# Side-chain replacements in an antibody Fv modelled against a Clostridium YozE SAM-like domain

The target, from a Clostridium YozE SAM-like domain-containing protein, has the sequence: MNRIILVDEKTTFRQWIVKSYLDNNPRGDLARDVLKDVNFPNTHDYSEMVDYLRYKKACKEAMDVFRSSYRTFAKLKGLD

The starting antibody Fv has the sequence: VH: QVQLVQSGGEVKKPGASVKVSCKASGYTITKYSTSWVRQAPGQGLEWMGWIIKRIDDENYEQKFQGRVTMTTDTSTGTAYMELRSLTSDDTAVYYCARRDIDGLSGIDIWAFDVWGQGTTVTVSS VL: DIQLTQSPDSLAVSLGERATINCKSSQSLLHRSYKRSVLAWYQQKPGQPPKLLIYWASTRASGVPDRFSGSGSGTDFTLTISSLQAEDVAVYYCQQSYTKLFTFGGGTKVDIK

The predicted pose of the binder on its target:
């Protein structure tokens, strides 16, 4: 009975992460980078986003922030 | 020229609603946050909320939650603020103001750099 | 919410003298990545909308006279008018946009003594 649905099922990671654009933390940095990058995939496919970031040669720190942020996003959608 | 032009003053009765418009010229309204700020006679500035249409995000100050709706018509470049269930305490000048967004606006000010001229709303019986 | 406390509420300063306005924030406004504080100052004259004077605590907006300067970081900020002119009679507000819930200070009225 304690089901938490904090993010709409149709919301993509791109749509979710950009709302952190004011955050003073690594997630906020990612949000602002995604806002600048019109080609960042607007998709539900985790692997596509990982492949894109690798194609763009994202550094280890950026990749770690992406994975951590995606884990939070998935939890908020109830996909955990 | 970058400017914000607001609709004219209004007189309302208690319980009515008011919808104020704010037309942006000289810039792409969806690349900025639009805030609404009001000022009661002789009082300070009170931030009411903001909207960023491009990312479908908005945020309202707690006291206005449920009474205010902020929207943006991208085809006309016009922002709107609707305040419902008016009381005499809502008598004020209402301003729209833009704020840049890092990663979207292309500038790095993080402040209200352009303001509308203000719209006077008077609520009286 | 971040509270901004301005002091004094009002002051009277002789023409050509220095006016000093303080703003204190209930928490730090220092941005980690930009290494600058997200604090702005506005001037409002009677019957007019506010006008941006200073952003990032110390950067003058375009067209703002050199007599206006901002200083401070973190939680303590100051607006200084080095030589008060007649046209500087106004109410001055500090404002933070560090969080999604923007707030203004209470304002400081500046008059000629």

The heavy chain (HC) and light chain (LC) are each numbered sequentially, and residues without a chain label belong to the target. All structures are computed, and every statement about binding is a prediction drawn from a modelled interface, not a measurement.

The site centres on a loop running from Tyr21 to Asn25, flanked by helical residues including Val18, Lys19, Asp29 and Arg32. Initially, CDR-H2 and CDR-H3 surround Tyr21, CDR-H3 and CDR-L3 meet Leu22, and the LC hydrogen-bonds to Asn24 and Asp29. Each candidate is built on the incumbent, the best design so far.

## HC isoleucine 55 to leucine and isoleucine 101 to tryptophan

When introduced together, HC isoleucine 55 to leucine and isoleucine 101 to tryptophan are predicted to impair binding. Both isoleucines lie against Tyr21, and HC Ile55 also meets Val18 and Lys19. The candidate has no reliable placement on the target. Altered shape or added bulk may crowd Tyr21, but the two effects cannot be separated.

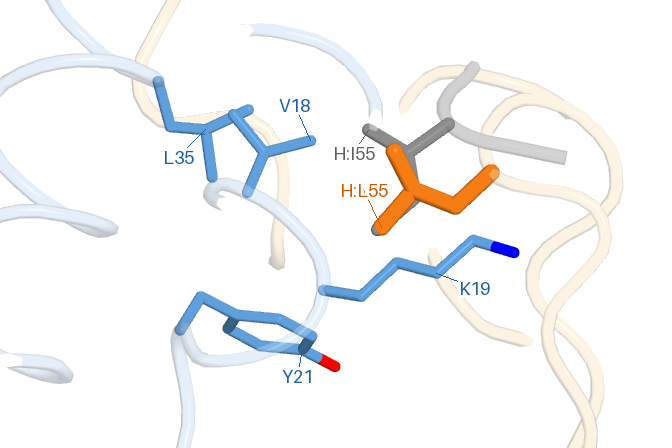
HC isoleucine 55 to leucine beside Val18, Lys19, Tyr21 and Leu35, with the old side chain gray, the new one orange and target residues blue. These views use one predicted model apiece and draw its polar contacts as dashes; a bond that most other predictions lack is treated as absent in the text.

## LC leucine 101 to serine

LC leucine 101 to serine, compared with the incumbent, produces roughly equivalent predicted binding. Neither side chain keeps a steady contact from this CDR-L3 position, which probably explains the tolerance. The incumbent stays.

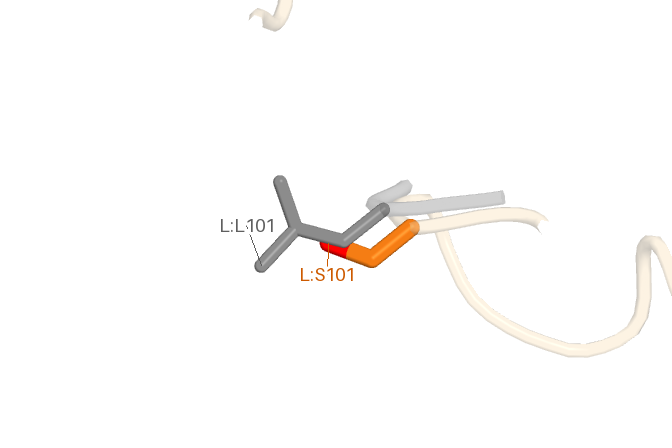
LC leucine 101 to serine, with no target residue near enough to draw.

## HC arginine 99 to aspartate and glycine 103 to asparagine

Against the target, the variant combining HC arginine 99 to aspartate and glycine 103 to asparagine is predicted to perform worse than the incumbent. In CDR-H3, HC Arg99 grazes Leu22, while HC Gly103 skirts Arg32, Leu35 and Lys36. The new pose is uncertain, and either charge reversal or lost glycine flexibility could be responsible.

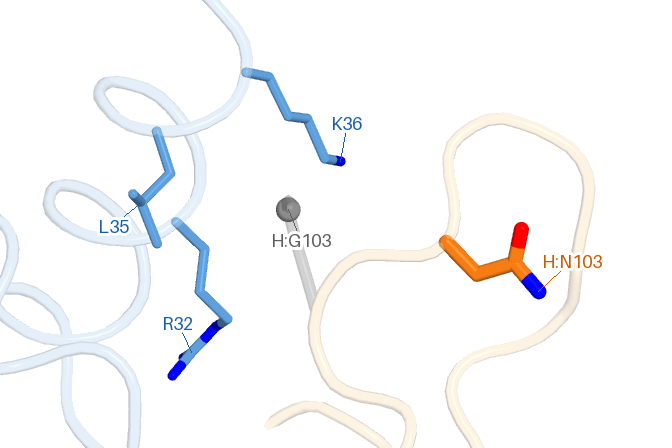
HC glycine 103 to asparagine, superposed on the incumbent's pose near Arg32, Leu35 and Lys36.

## HC tryptophan 110 to phenylalanine

The predicted effect of HC tryptophan 110 to phenylalanine on binding is about neutral. The indole rests against Leu22, whereas the smaller ring makes no lasting contact, suggesting that this packing is dispensable. The replacement is not kept.

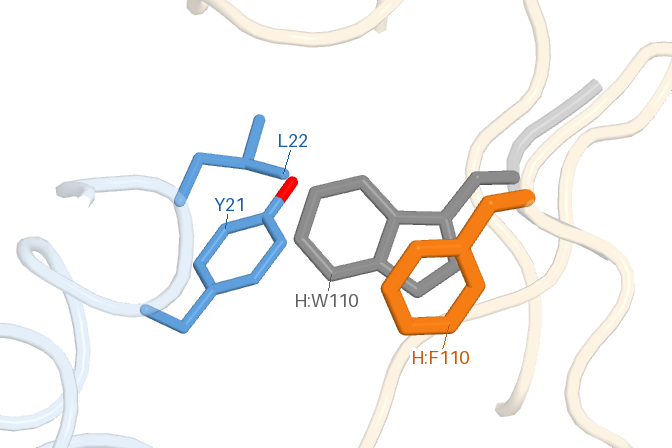
HC tryptophan 110 to phenylalanine near Tyr21 and Leu22.

## HC aspartate 102 to glycine

Taken alone, HC aspartate 102 to glycine is expected to make the Fv bind less tightly than the incumbent. The aspartate lies against Arg32, and without it the complex cannot be modelled with confidence. Glycine removes a negative charge beside a basic patch and may also loosen CDR-H3.

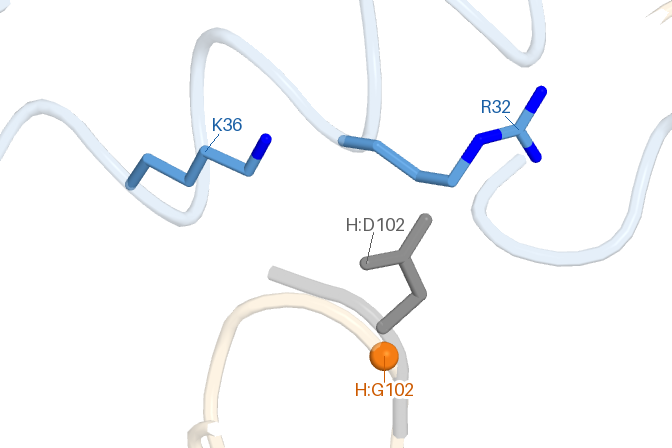
HC aspartate 102 to glycine, superposed on the incumbent's pose beside Arg32 and Lys36.

## HC isoleucine 55 to valine and LC phenylalanine 102 to valine

When introduced together, HC isoleucine 55 to valine and LC phenylalanine 102 to valine have little effect on predicted binding. HC Val55 retains Val18 and Tyr21 and exchanges Lys19 for Leu35, while LC Val102 no longer holds Leu22. Elsewhere, HC Arg54 gains contact with Leu35, including a backbone hydrogen bond, but approaches the like-charged Arg14. LC Arg32 loses Asn25 and its salt bridge to Asp29. Gains and losses may cancel, and the incumbent stands.

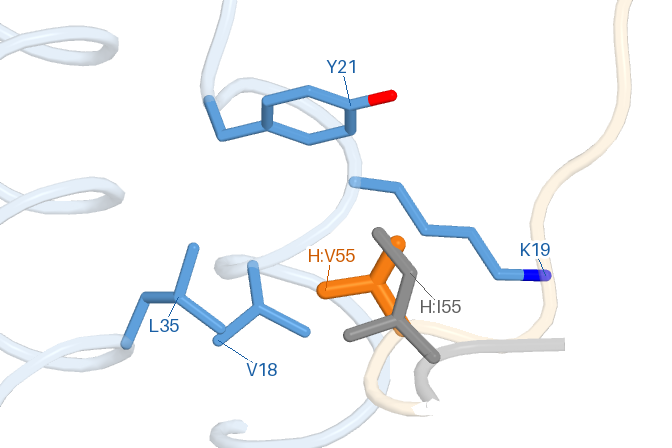
HC isoleucine 55 to valine among Val18, Lys19, Tyr21 and Leu35.

## LC serine 33 to leucine

LC serine 33 to leucine, compared with the incumbent, gives much the same predicted binding. The serine's hydrogen bond to Asp29 gives way to glancing contact with Asn24 and Asp29, and HC Trp110 loses Leu22. That hydrogen bond seems inessential, although the serine is retained.

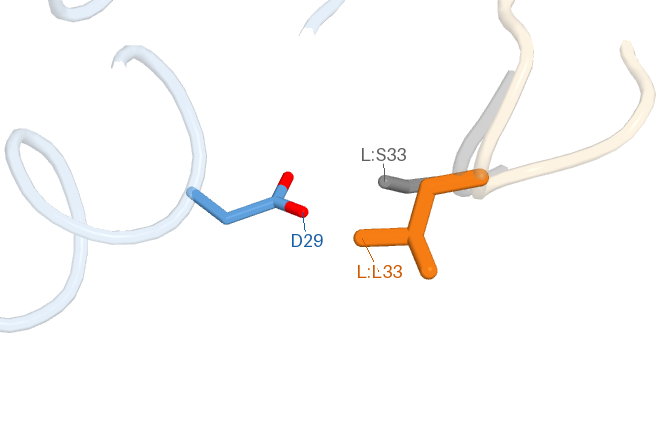
LC serine 33 to leucine beside Asp29.

## HC arginine 99 to glutamine and LC histidine 31 to glycine

Against the target, the variant with HC arginine 99 to glutamine and LC histidine 31 to glycine is expected to perform worse than the incumbent. The arginine only brushes Leu22, but the histidine sits against Asn24. No dependable pose emerges. Glycine could destabilize CDR-L1, though neither replacement is isolated here.

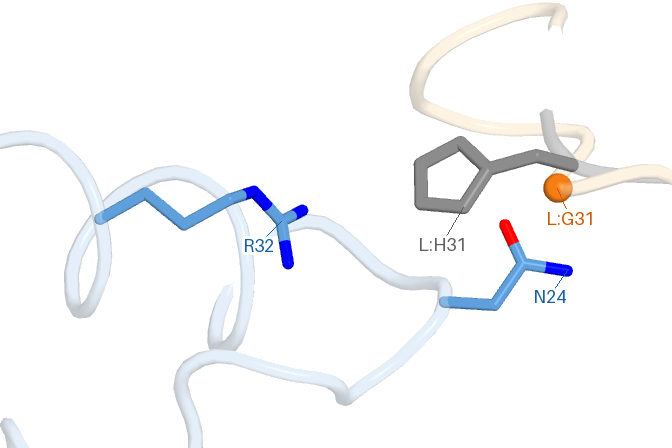
LC histidine 31 to glycine near Asn24 and Arg32.

## HC aspartate 57 to proline

The computed effect of HC aspartate 57 to proline on binding is negative. The aspartate lies alongside Lys19, whereas the proline candidate has no well-defined position on the target. Proline removes a complementary charge and constrains the CDR-H2 backbone, and either could matter.

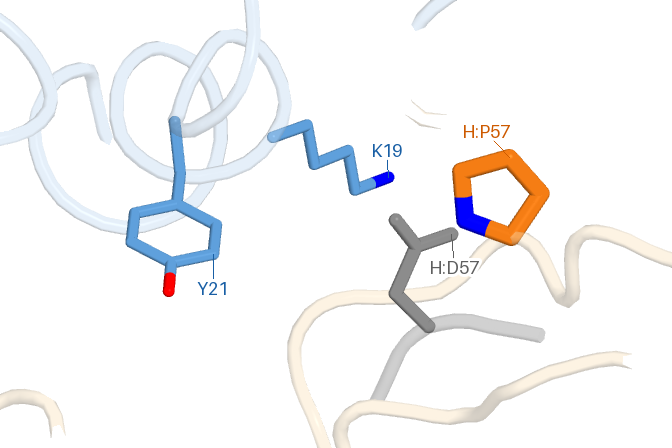
HC aspartate 57 to proline near Lys19 and Tyr21.

## HC arginine 99 to isoleucine

Taken alone, HC arginine 99 to isoleucine is expected to leave binding about as tight as the incumbent's. The faint contact with Leu22 lapses, while HC Trp50 and LC Lys100 gain contact with Tyr21. Positive charge thus appears unnecessary here, although this does not clear aspartate or glutamine in the earlier pairs. The incumbent is unchanged.

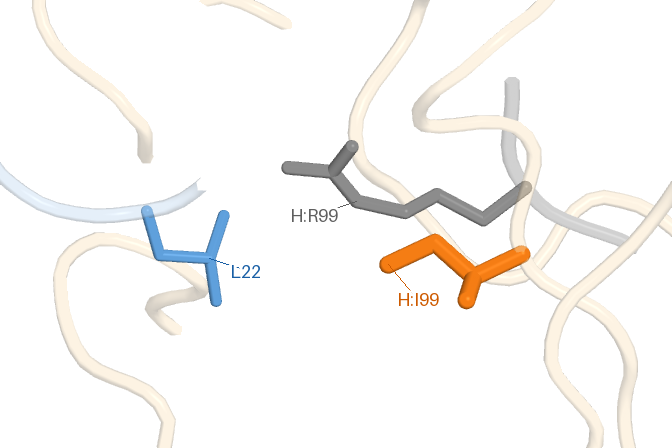
HC arginine 99 to isoleucine near Leu22.

## HC glutamate 58 to aspartate and LC lysine 100 to tyrosine

When introduced together, HC glutamate 58 to aspartate and LC lysine 100 to tyrosine are predicted to improve binding. LC Lys100 meets Leu22 and hydrogen-bonds to the Lys19 backbone. The tyrosine keeps both interactions and adds packing against Arg3, Ser20 and Asp23. It also hydrogen-bonds to the backbone of Ser20, Leu22 and Asp23, and to the Asp23 side chain. HC Asp58 just reaches Arg3, where the glutamate had no steady contact.

A ring bearing a hydroxyl plausibly suits this loop of mixed polar and nonpolar groups, but the gain can be assigned only to the pair. This candidate becomes the incumbent.

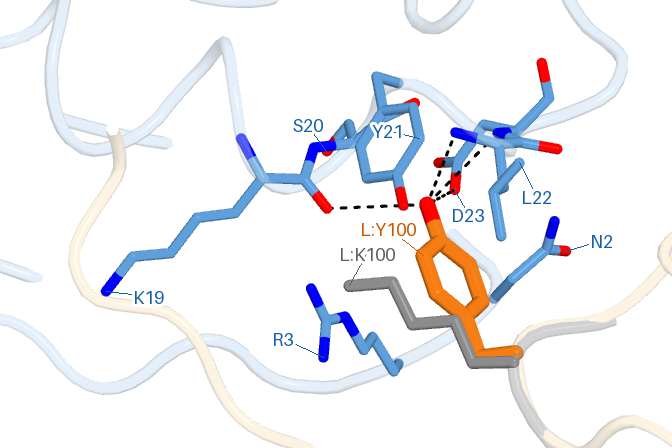
LC lysine 100 to tyrosine with Asn2, Arg3 and the stretch from Lys19 to Asp23.

## HC isoleucine 55 to glutamate

HC isoleucine 55 to glutamate, compared with the incumbent, produces far looser predicted binding. The isoleucine nestles against Val18, Lys19 and Tyr21, and the glutamate candidate cannot be placed reliably. Burying a carboxylate against this largely nonpolar patch is probably costly despite the nearby lysine, consistent with the earlier tolerance of valine.

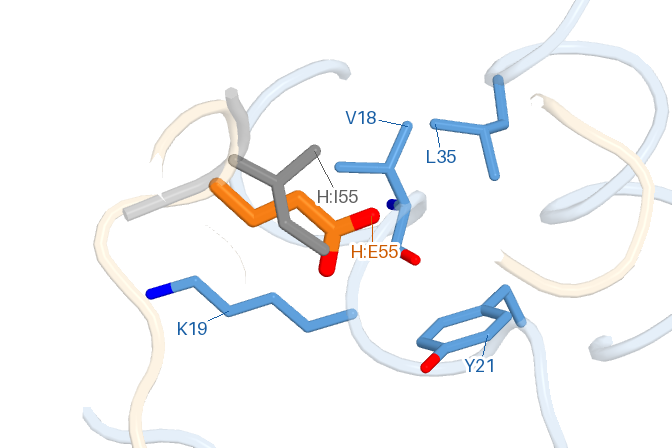
HC isoleucine 55 to glutamate, superposed on the incumbent's pose among Val18, Lys19, Tyr21 and Leu35.

## LC histidine 31 to glutamine

Against the target, the LC histidine 31 to glutamine variant is predicted to perform better than the incumbent, and it is carried forward. Packing against Asn24 gives way to light contact with Leu22, Asp23, Asn24 and Arg32. HC Trp50 gains Leu22 and HC Leu104 gains Leu35, while HC Ile55 loses Lys19. The glutamine's own contacts do not explain the gain, which may reflect a small reseating of the Fv.

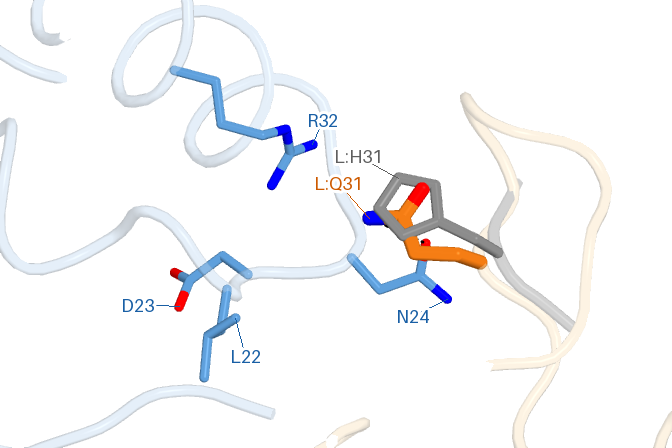
LC histidine 31 to glutamine near Leu22, Asp23, Asn24 and Arg32.

## HC aspartate 57 to glutamine

The predicted effect of HC aspartate 57 to glutamine on binding is strongly negative. In the incumbent, the aspartate now forms a salt bridge with Arg3 as well as meeting Lys19. The longer, neutral amide cannot form that bridge, and the pose becomes uncertain. Together with the proline result, this suggests that a short acidic side chain matters here.

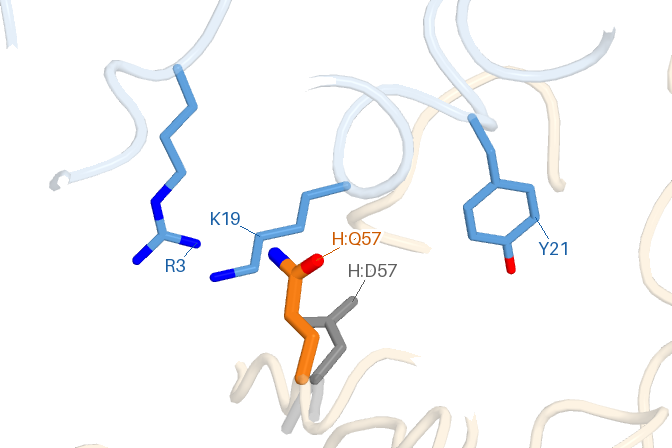
HC aspartate 57 to glutamine near Arg3, Lys19 and Tyr21.

## LC tyrosine 34 to aspartate

Taken alone, LC tyrosine 34 to aspartate is expected to make the Fv bind far less tightly than the incumbent. The tyrosine only grazes Arg32, yet the candidate yields no trustworthy pose. So slight a contact cannot explain the loss; the ring may instead support the shape of CDR-L1.

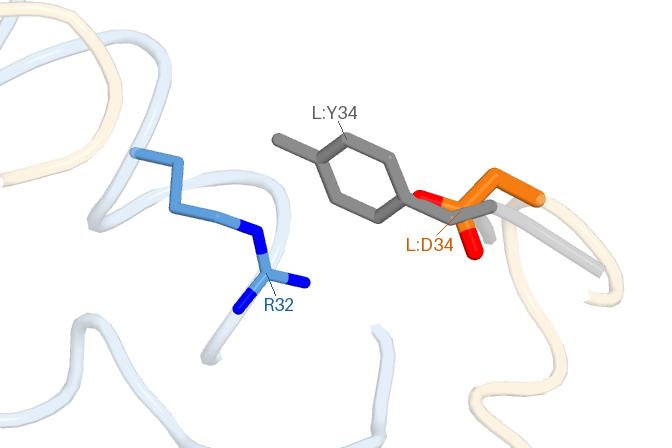
LC tyrosine 34 to aspartate, superposed on the incumbent's pose near Arg32.

## HC isoleucine 52 to tryptophan

When introduced into this binder, HC isoleucine 52 to tryptophan is predicted to improve binding, and it is adopted. The isoleucine meets only Tyr21, whereas the broader indole spans Tyr21 and Leu35, probably covering more nonpolar surface. HC Arg99 gains a hydrogen bond to Tyr21, and HC Ile101 gains Leu22 as HC Trp50 loses it. HC Asp102 acquires Leu35 but gives up its Arg32 contact and a salt bridge with Lys36.

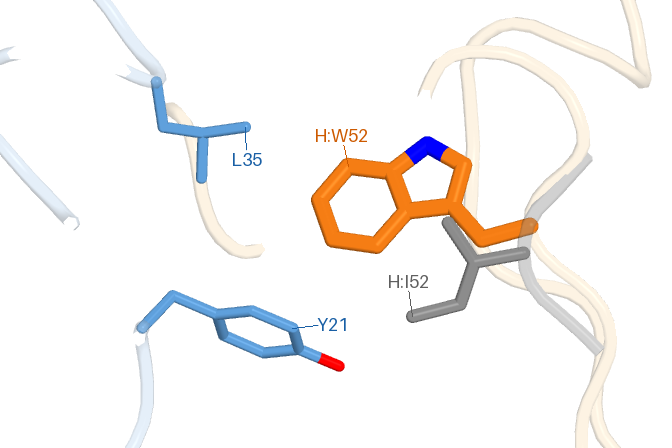
HC isoleucine 52 to tryptophan beside Tyr21 and Leu35.

## The resulting design and what the target favors

The best design carries HC Trp52, HC Asp58, LC Gln31 and LC Tyr100. Its interface is modelled with confidence, and its predicted binding is far better than that of the starting Fv.

Its sequence is: VH: QVQLVQSGGEVKKPGASVKVSCKASGYTITKYSTSWVRQAPGQGLEWMGWIWKRIDDDNYEQKFQGRVTMTTDTSTGTAYMELRSLTSDDTAVYYCARRDIDGLSGIDIWAFDVWGQGTTVTVSS VL: DIQLTQSPDSLAVSLGERATINCKSSQSLLQRSYKRSVLAWYQQKPGQPPKLLIYWASTRASGVPDRFSGSGSGTDFTLTISSLQAEDVAVYYCQQSYTYLFTFGGGTKVDIK

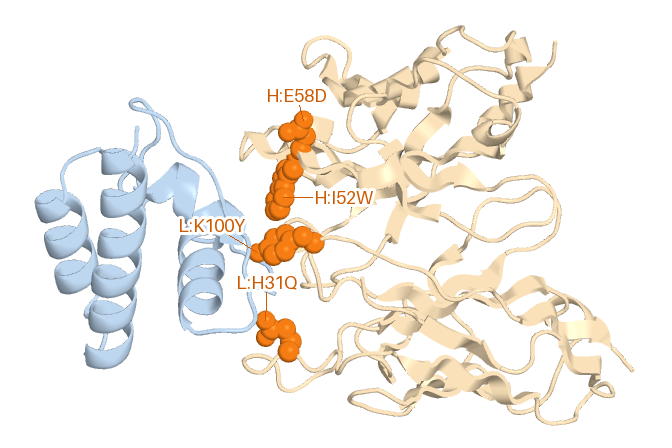
The final complex, with the target pale blue, the binder pale orange and side chains that differ from the start as orange spheres.

The predictions favor nonpolar cover over Val18, Tyr21, Leu22 and Leu35, supplied by a large aromatic at HC 52 and branched aliphatic residues at HC 55 and 101. They favor aspartate at HC 57, facing Arg3 and Lys19, and at HC 102, beside Lys36, which also forms a salt bridge with HC Asp108. Along the target loop, they favor tyrosine at LC 100, tested only with HC Asp58, and glutamine at LC 31. LC Leu30, Arg32 and Tyr98 hydrogen-bond to Asn24 in both the starting and final models, although none is varied.

HC 99 and 110 and LC 33 and 101 each tolerate a single replacement without predicted gain. The models argue against glutamate at HC 55, removing the aspartate at HC 57 or 102, and exchanging LC Tyr34 for aspartate, however little that ring appears to touch the target.